Interviewer: The target is a CdiI immunity protein domain-containing protein from Alysiella filiformis.

Target sequence: MFFTHLNDFFEMLNHPSVELDEWYLADFIEQNVDVLQSHQAFDILVQFVSYLLQHDYGDFEYEIRTIIAALKRQADTNEIFWTEVQQNQFNHYFQAA

Starting binder: SRERLIELLREQLAIAQNIEAEANQIRNGFKAREQALRAQGGGPEIERQAREAKIQKYKAERVSDEAFILAWALINQINELEAQ

Predicted starting complex, target first:
Amino acid sequence: MFFTHLNDFFEMLNHPSVELDEWYLADFIEQNVDVLQSHQAFDILVQFVSYLLQHDYGDFEYEIRTIIAALKRQADTNEIFWTEVQQNQFNHYFQAA
Amino acid sequence: SRERLIELLREQLAIAQNIEAEANQIRNGFKAREQALRAQGGGPEIERQAREAKIQKYKAERVSDEAFILAWALINQINELEAQ
């Protein structure tokens, strides 16, 4: 469900015929990230990094990084796990071109 | 030297991570305050206070997110230097 809502969120951002509230990103995070259990947030974070390697959301780097931070925050009950594989995926995505 | 630059970047990374952790603690406090106010229920004044607590939660989340994004950039810089 998260990635369906994520796709809908980005489609909304591409069609700004509706006025965005100042808190649009915070509301997305509250509705879709803050409701997750810690282990669910961790699993989604891993999937999200891999998903970003397969998709180009270059116009939404701020939103993407903020959502990653929120997922990390929700997963962070001393269970945050940056395995070598996950670390490499993050580094690959966010390295300068 | 490259080793000295890496040491400085690691110091900045630790600072960013501390800011993130402190902002998260502040955020969690306002989240709990909002939940407590809404559990009381009723009245326009309680709803106003709950909304203010939610706004303060969002502001702390912004600080935490920006600190994490900075930490992420520092990690990338360190990794790039270590790969040379």

Designer: All structures and outcomes here are computed rather than measured, with each mutation's effect inferred from a prediction of the interface.

Interviewer: The first trial is R to K at position 62, in the binder's second helix, where the arginine rests against the target's W23. What happens?

Designer: Computed binding is about the same, so the starting design remains the current lead. The lysine trades that contact for a hydrogen bond to the target's Y62, while the binder's Y58 loses one to the target's E30. The gains and losses may cancel.

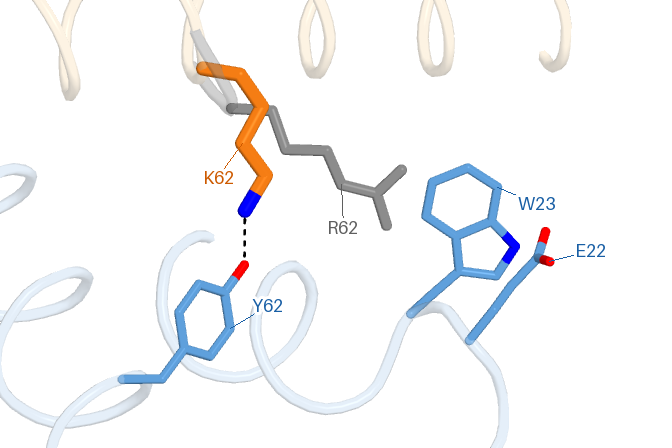
R to K at position 62 beside target E22, W23 and Y62, with the old side chain gray, the new one orange and target residues blue. Only one of the repeated predictions is pictured each time, with dashes for its possible hydrogen bonds; the description keeps to bonds found in a majority of the models.

Interviewer: In the first helix, the binder's R27 forms a salt bridge with the target's D34 and lies near the target's positive R73. What about R to H at position 27?

Designer: It ranks lower, and the model cannot place the binder with confidence. Histidine is shorter and mostly uncharged, so it probably cannot replace the bridge to D34.

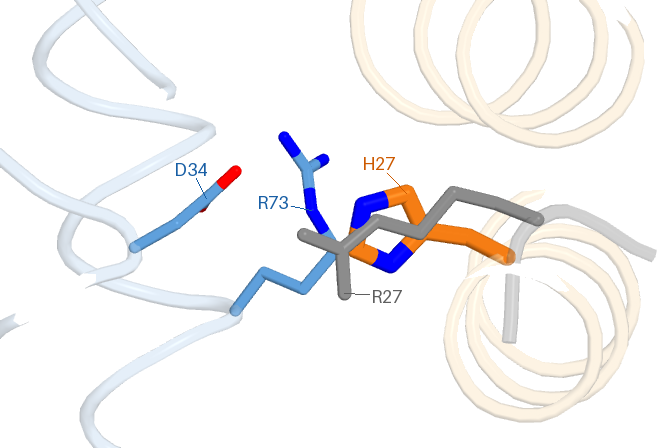
R to H at position 27, with target D34 and R73.

Interviewer: The binder's K54, in the second helix, pairs with the target's E30. How does K to E at position 54 fare?

Designer: The modelled interaction gets weaker. The glutamate finds no lasting partner, and E30 also loses its salt bridge with the binder's K57 and its hydrogen bond with the binder's Y58. An acid facing an acid seems to unsettle the whole cluster.

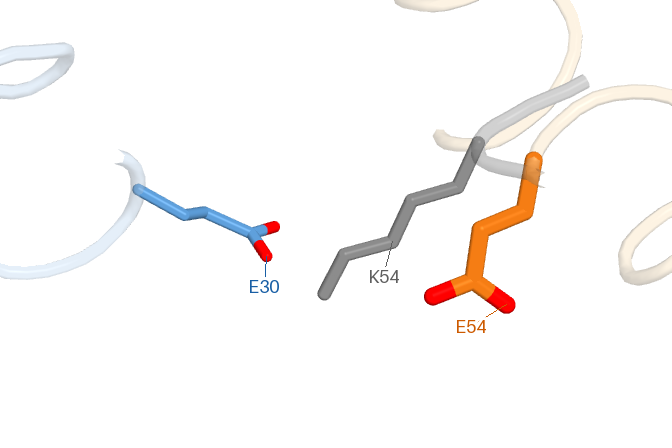
K to E at position 54, with target E30.

Interviewer: The binder's E61 leans on the target's R73 but sits near the target's D34, another negative charge. What does E to R at position 61 do?

Designer: The ranking hardly moves, and the mutation is not kept. The arginine forms a salt bridge with D34 but now brings a like charge close to R73. The binder also shifts, rearranging other contacts. One repulsion appears to have replaced another.

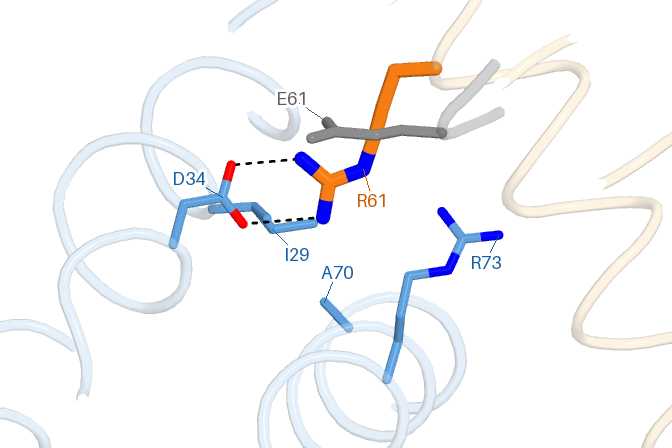
E to R at position 61, with target I29, D34, A70 and R73.

Interviewer: Further along that helix, the binder's W72 lies against the target's aromatic W82, F90 and F94. What comes of W to R at position 72?

Designer: It is predicted to bind far more tightly and becomes the current lead. The arginine keeps F90 and F94 but gives up W82. Elsewhere, the binder's Y58, K59 and A73 gain packing against the target's E30, W23 and A96, respectively. Arginine can lie along aromatic rings, and its flexibility may let the helix settle better, though the contacts don't fully explain so large a gain.

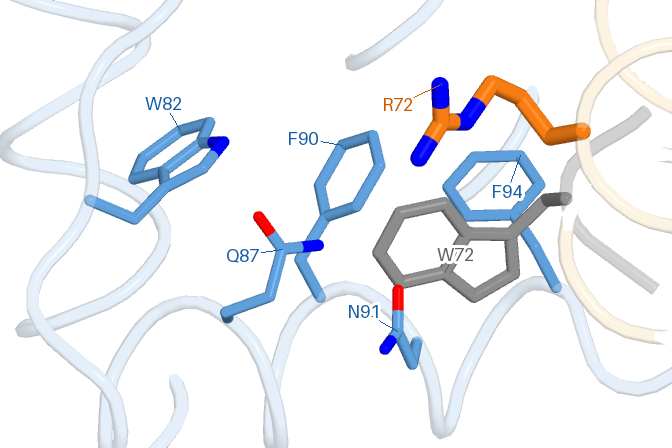
W to R at position 72, with target W82, Q87, F90, N91 and F94.

Interviewer: The binder's Y58 nestles against the target's W23, A26, D27 and E30, hydrogen bonding to both acids. And with Y to M at position 58?

Designer: Computed binding goes down sharply, and no reliable arrangement of the complex emerges. Methionine offers neither a flat ring nor a hydroxyl, and this trial cannot tell which loss matters.

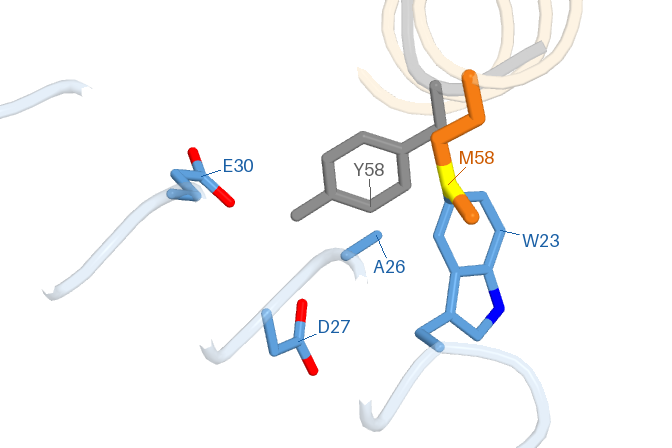
Y to M at position 58, with target W23, A26, D27 and E30.

Interviewer: Next is N to Q at position 18, in the binder's first helix, where the asparagine has no consistent contact with the target.

Designer: The modelled interaction is essentially unchanged, so the asparagine stays. Glutamine makes no consistent contact either, as one might expect of a conservative swap away from the interface.

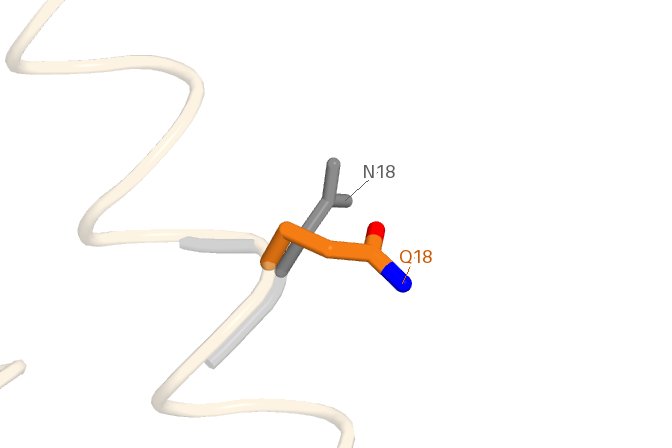
N to Q at position 18, with no target residue near enough to draw.

Interviewer: The binder's R27 still bridges to the target's D34, close to the target's R73. What is the effect of R to D at position 27?

Designer: It is predicted to destabilize the complex greatly, leaving the binder's placement uncertain. Aspartate might seem a partner for R73, but it removes the bridge and would repel D34. Together with the histidine result, this suggests a need for a long, positive side chain.

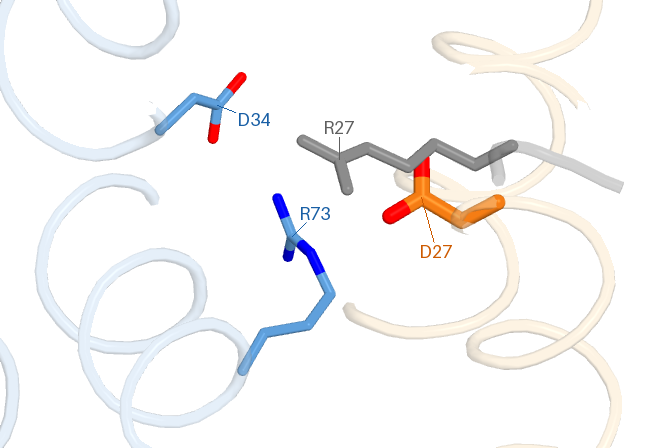
R to D at position 27, with target D34 and R73.

Interviewer: What about Y to R at position 58, replacing the ring that lies on the target's W23 and A26 and the hydroxyl near its D27 and E30?

Designer: That ranks lower than the current lead. The arginine keeps W23 and A26 and forms salt bridges with both acids. However, the binder's I55 and K59 lose their contacts with W23, and its D65 loses the target's T66. Matching the charges apparently cannot make up for the ring's shape.

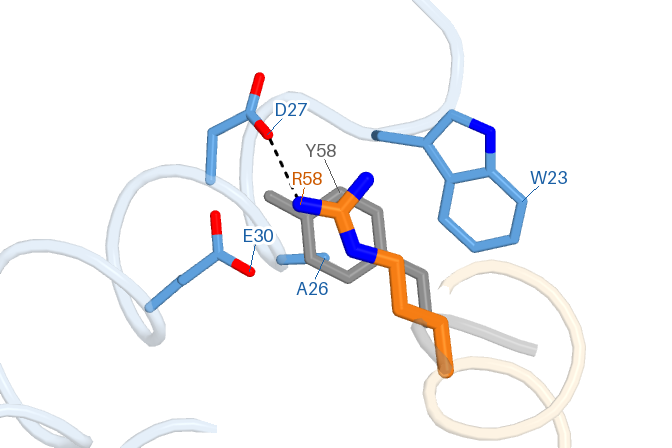
Y to R at position 58, with target W23, A26, D27 and E30.

Interviewer: The binder's E61 is still against the target's R73 and near its negative D34. How does E to Q at position 61 compare?

Designer: The modelled interaction gets stronger, and this becomes the current lead, carrying both R72 and Q61. Glutamine keeps the packing on R73. The binder's E66 gains a hydrogen bond to the target's Y62, although its F68 loses touch with the target's I68. Neutrality is the likely advantage: glutamate repels D34, arginine repels R73, and glutamine repels neither.

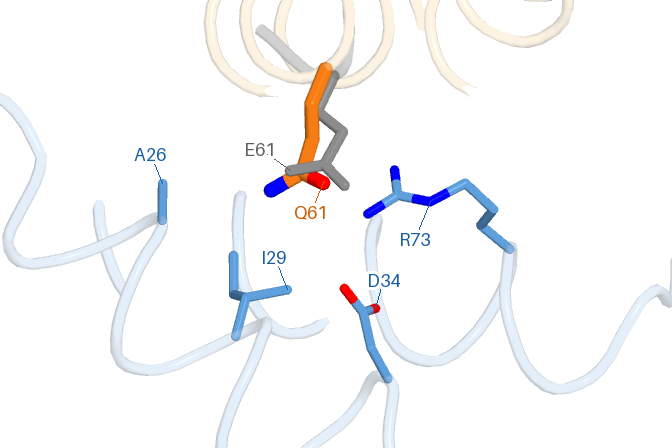
E to Q at position 61, with target A26, I29, D34 and R73.

Interviewer: Take the binder's E66, with that hydrogen bond to the target's Y62. What follows from E to R at position 66?

Designer: The design is predicted to bind much more weakly. The arginine only grazes Y62, and the binder's Y58 stops packing against the target's D27. Glutamate can accept a hydrogen bond from a tyrosine hydroxyl and arginine cannot, which may explain part of the drop.

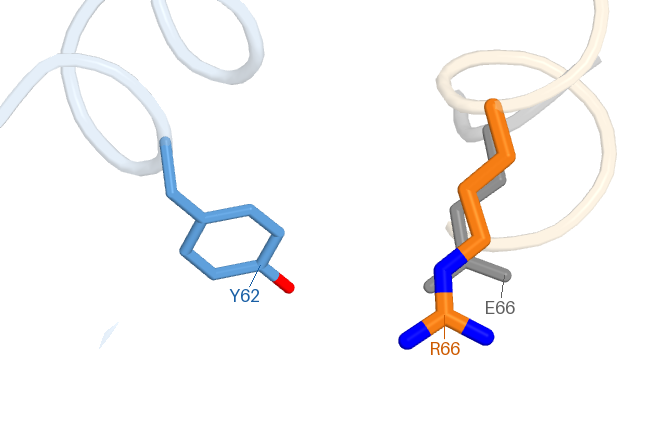
E to R at position 66, with target Y62.

Interviewer: The binder's I69, also in the second helix, sits against the target's R65. What does I to D at position 69 bring?

Designer: Computed binding goes down a long way. The aspartate still touches R65 and adds a salt bridge with it, and other bridges appear elsewhere. But the binder's E66 loses its bond to the target's Y62, while its R72 and N76 lose their contacts with the target's F94. Probably a nonpolar side chain seats this stretch better, and aspartate is also a poor helix former.

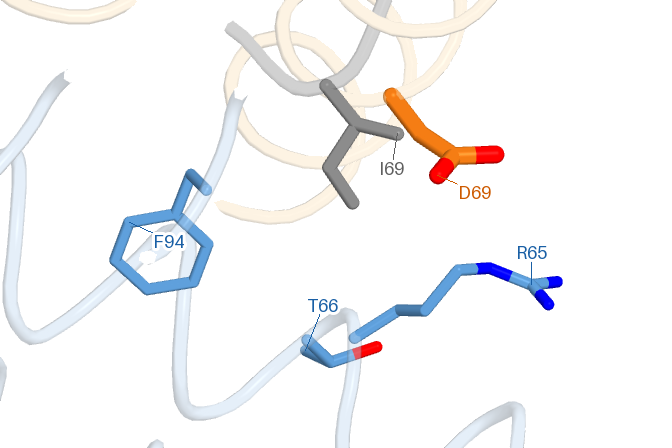
I to D at position 69, with target R65, T66 and F94.

Interviewer: Now Y to F at position 58, which removes just the hydroxyl from the tyrosine contacting the target's W23, A26, D27 and E30.

Designer: It ranks about level with the current lead, which keeps its tyrosine. Phenylalanine still fits against W23, A26 and E30, without the hydrogen bonds or the D27 contact. Given the methionine and arginine results, the aromatic ring seems to be what counts.

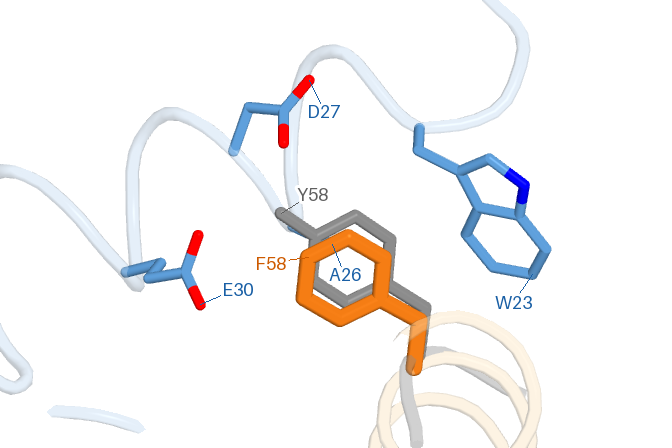
Y to F at position 58, with target W23, A26, D27 and E30.

Interviewer: Late in the second helix, the binder's N76 hydrogen bonds to the backbone of the target's N91 and F94. What about N to F at position 76?

Designer: There is little change in computed binding, and the mutation is set aside. The ring lies against the target's N91 and Q95, so new packing may offset the lost hydrogen bonds.

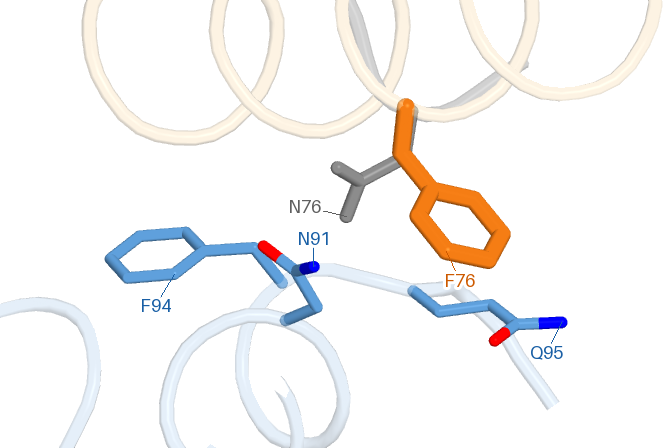
N to F at position 76, with target N91, F94 and Q95.

Interviewer: In the current lead, the binder's E20, in the first helix, has no steady partner on the target. How does E to P at position 20 turn out?

Designer: The modelled interaction gets weaker. Proline has no steady partner either, but the salt bridge between the binder's K54 and the target's E30 disappears. Proline disrupts helices, so the effect may travel through the binder's fold.

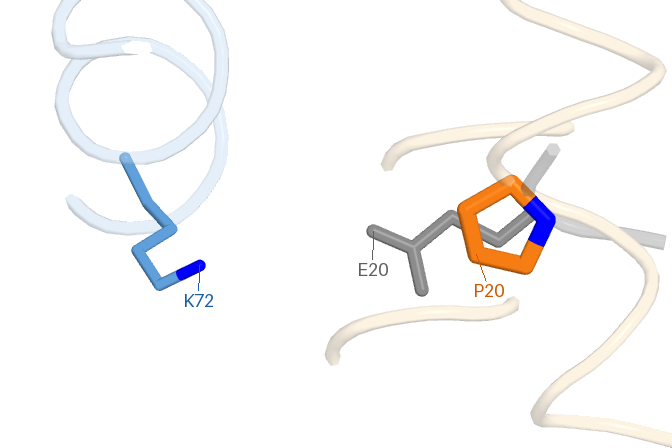
E to P at position 20, with target K72.

Interviewer: And K to L at position 54, replacing the lysine that bridges to the target's E30?

Designer: It ranks far lower, and the model no longer settles on a trustworthy position for the binder. Since both leucine and glutamate do worse here, avoiding repulsion seems insufficient, and the positive charge itself probably matters.

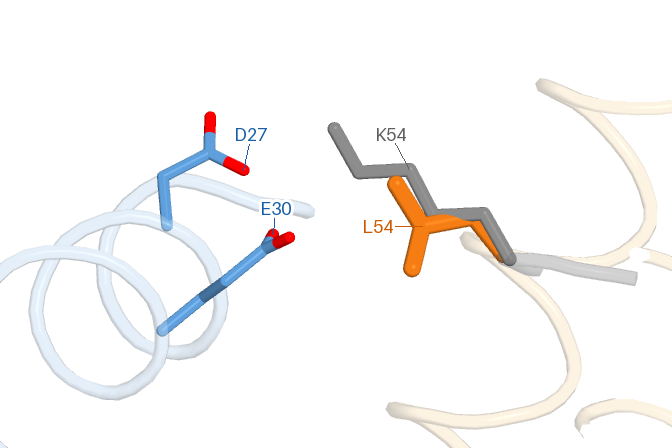
K to L at position 54, with target D27 and E30.

Interviewer: R to D at position 27 comes up again, now alongside the binder's Q61. Here the arginine bridges to the target's D34 and touches its R73, despite their like charges. What happens?

Designer: Again, it is predicted to bind far more weakly. The aspartate scarcely reaches R73, and the D34 bridge is gone. The binder's E20 gains a salt bridge with the target's K72, but its Y58 and E66 lose contact with the target's D27 and Y62, respectively. Removing the nearby acid at position 61 apparently does not make aspartate acceptable.

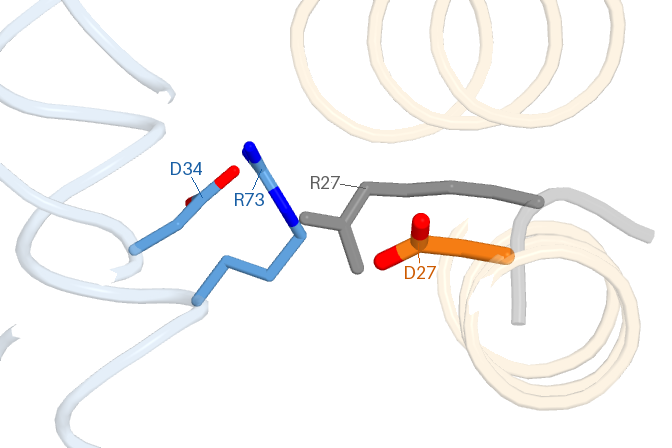
R to D at position 27 in the binder carrying Q61, with target D34 and R73.

Interviewer: Which design is best overall?

Designer: The one with W to R at position 72 and E to Q at position 61. It ranks far higher than the start, and its interface is predicted with confidence.

Final binder: SRERLIELLREQLAIAQNIEAEANQIRNGFKAREQALRAQGGGPEIERQAREAKIQKYKAQRVSDEAFILARALINQINELEAQ

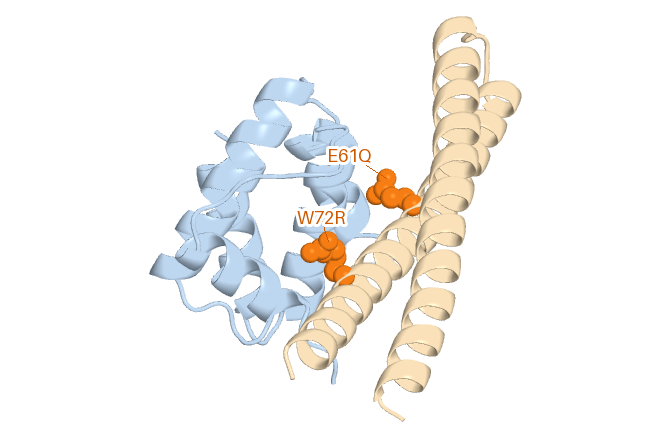
The whole final complex, with the target pale blue, the binder pale orange and the side chains that differ from the start as orange spheres.

Interviewer: So what does this target want from a binder?

Designer: The predictions favor long, positive side chains at binder positions 27 and 54, facing the target's D34 and E30. Between the target's D34 and R73, they favor neutral glutamine at position 61 over either charge.

For packing, they favor an aromatic ring at binder position 58 against the target's W23 and A26, with the hydroxyl optional, and nonpolar isoleucine at 69 against the target's R65. Arginine is preferred to tryptophan at 72, beside the target's F94, and glutamate to arginine at 66, facing the target's Y62. Binder positions 18, 62 and 76 tolerate the substitutions tried.

The predictions argue against acids at binder positions 27 and 54, proline within the first helix, and giving up close packing at 58 or 69 for a new salt bridge.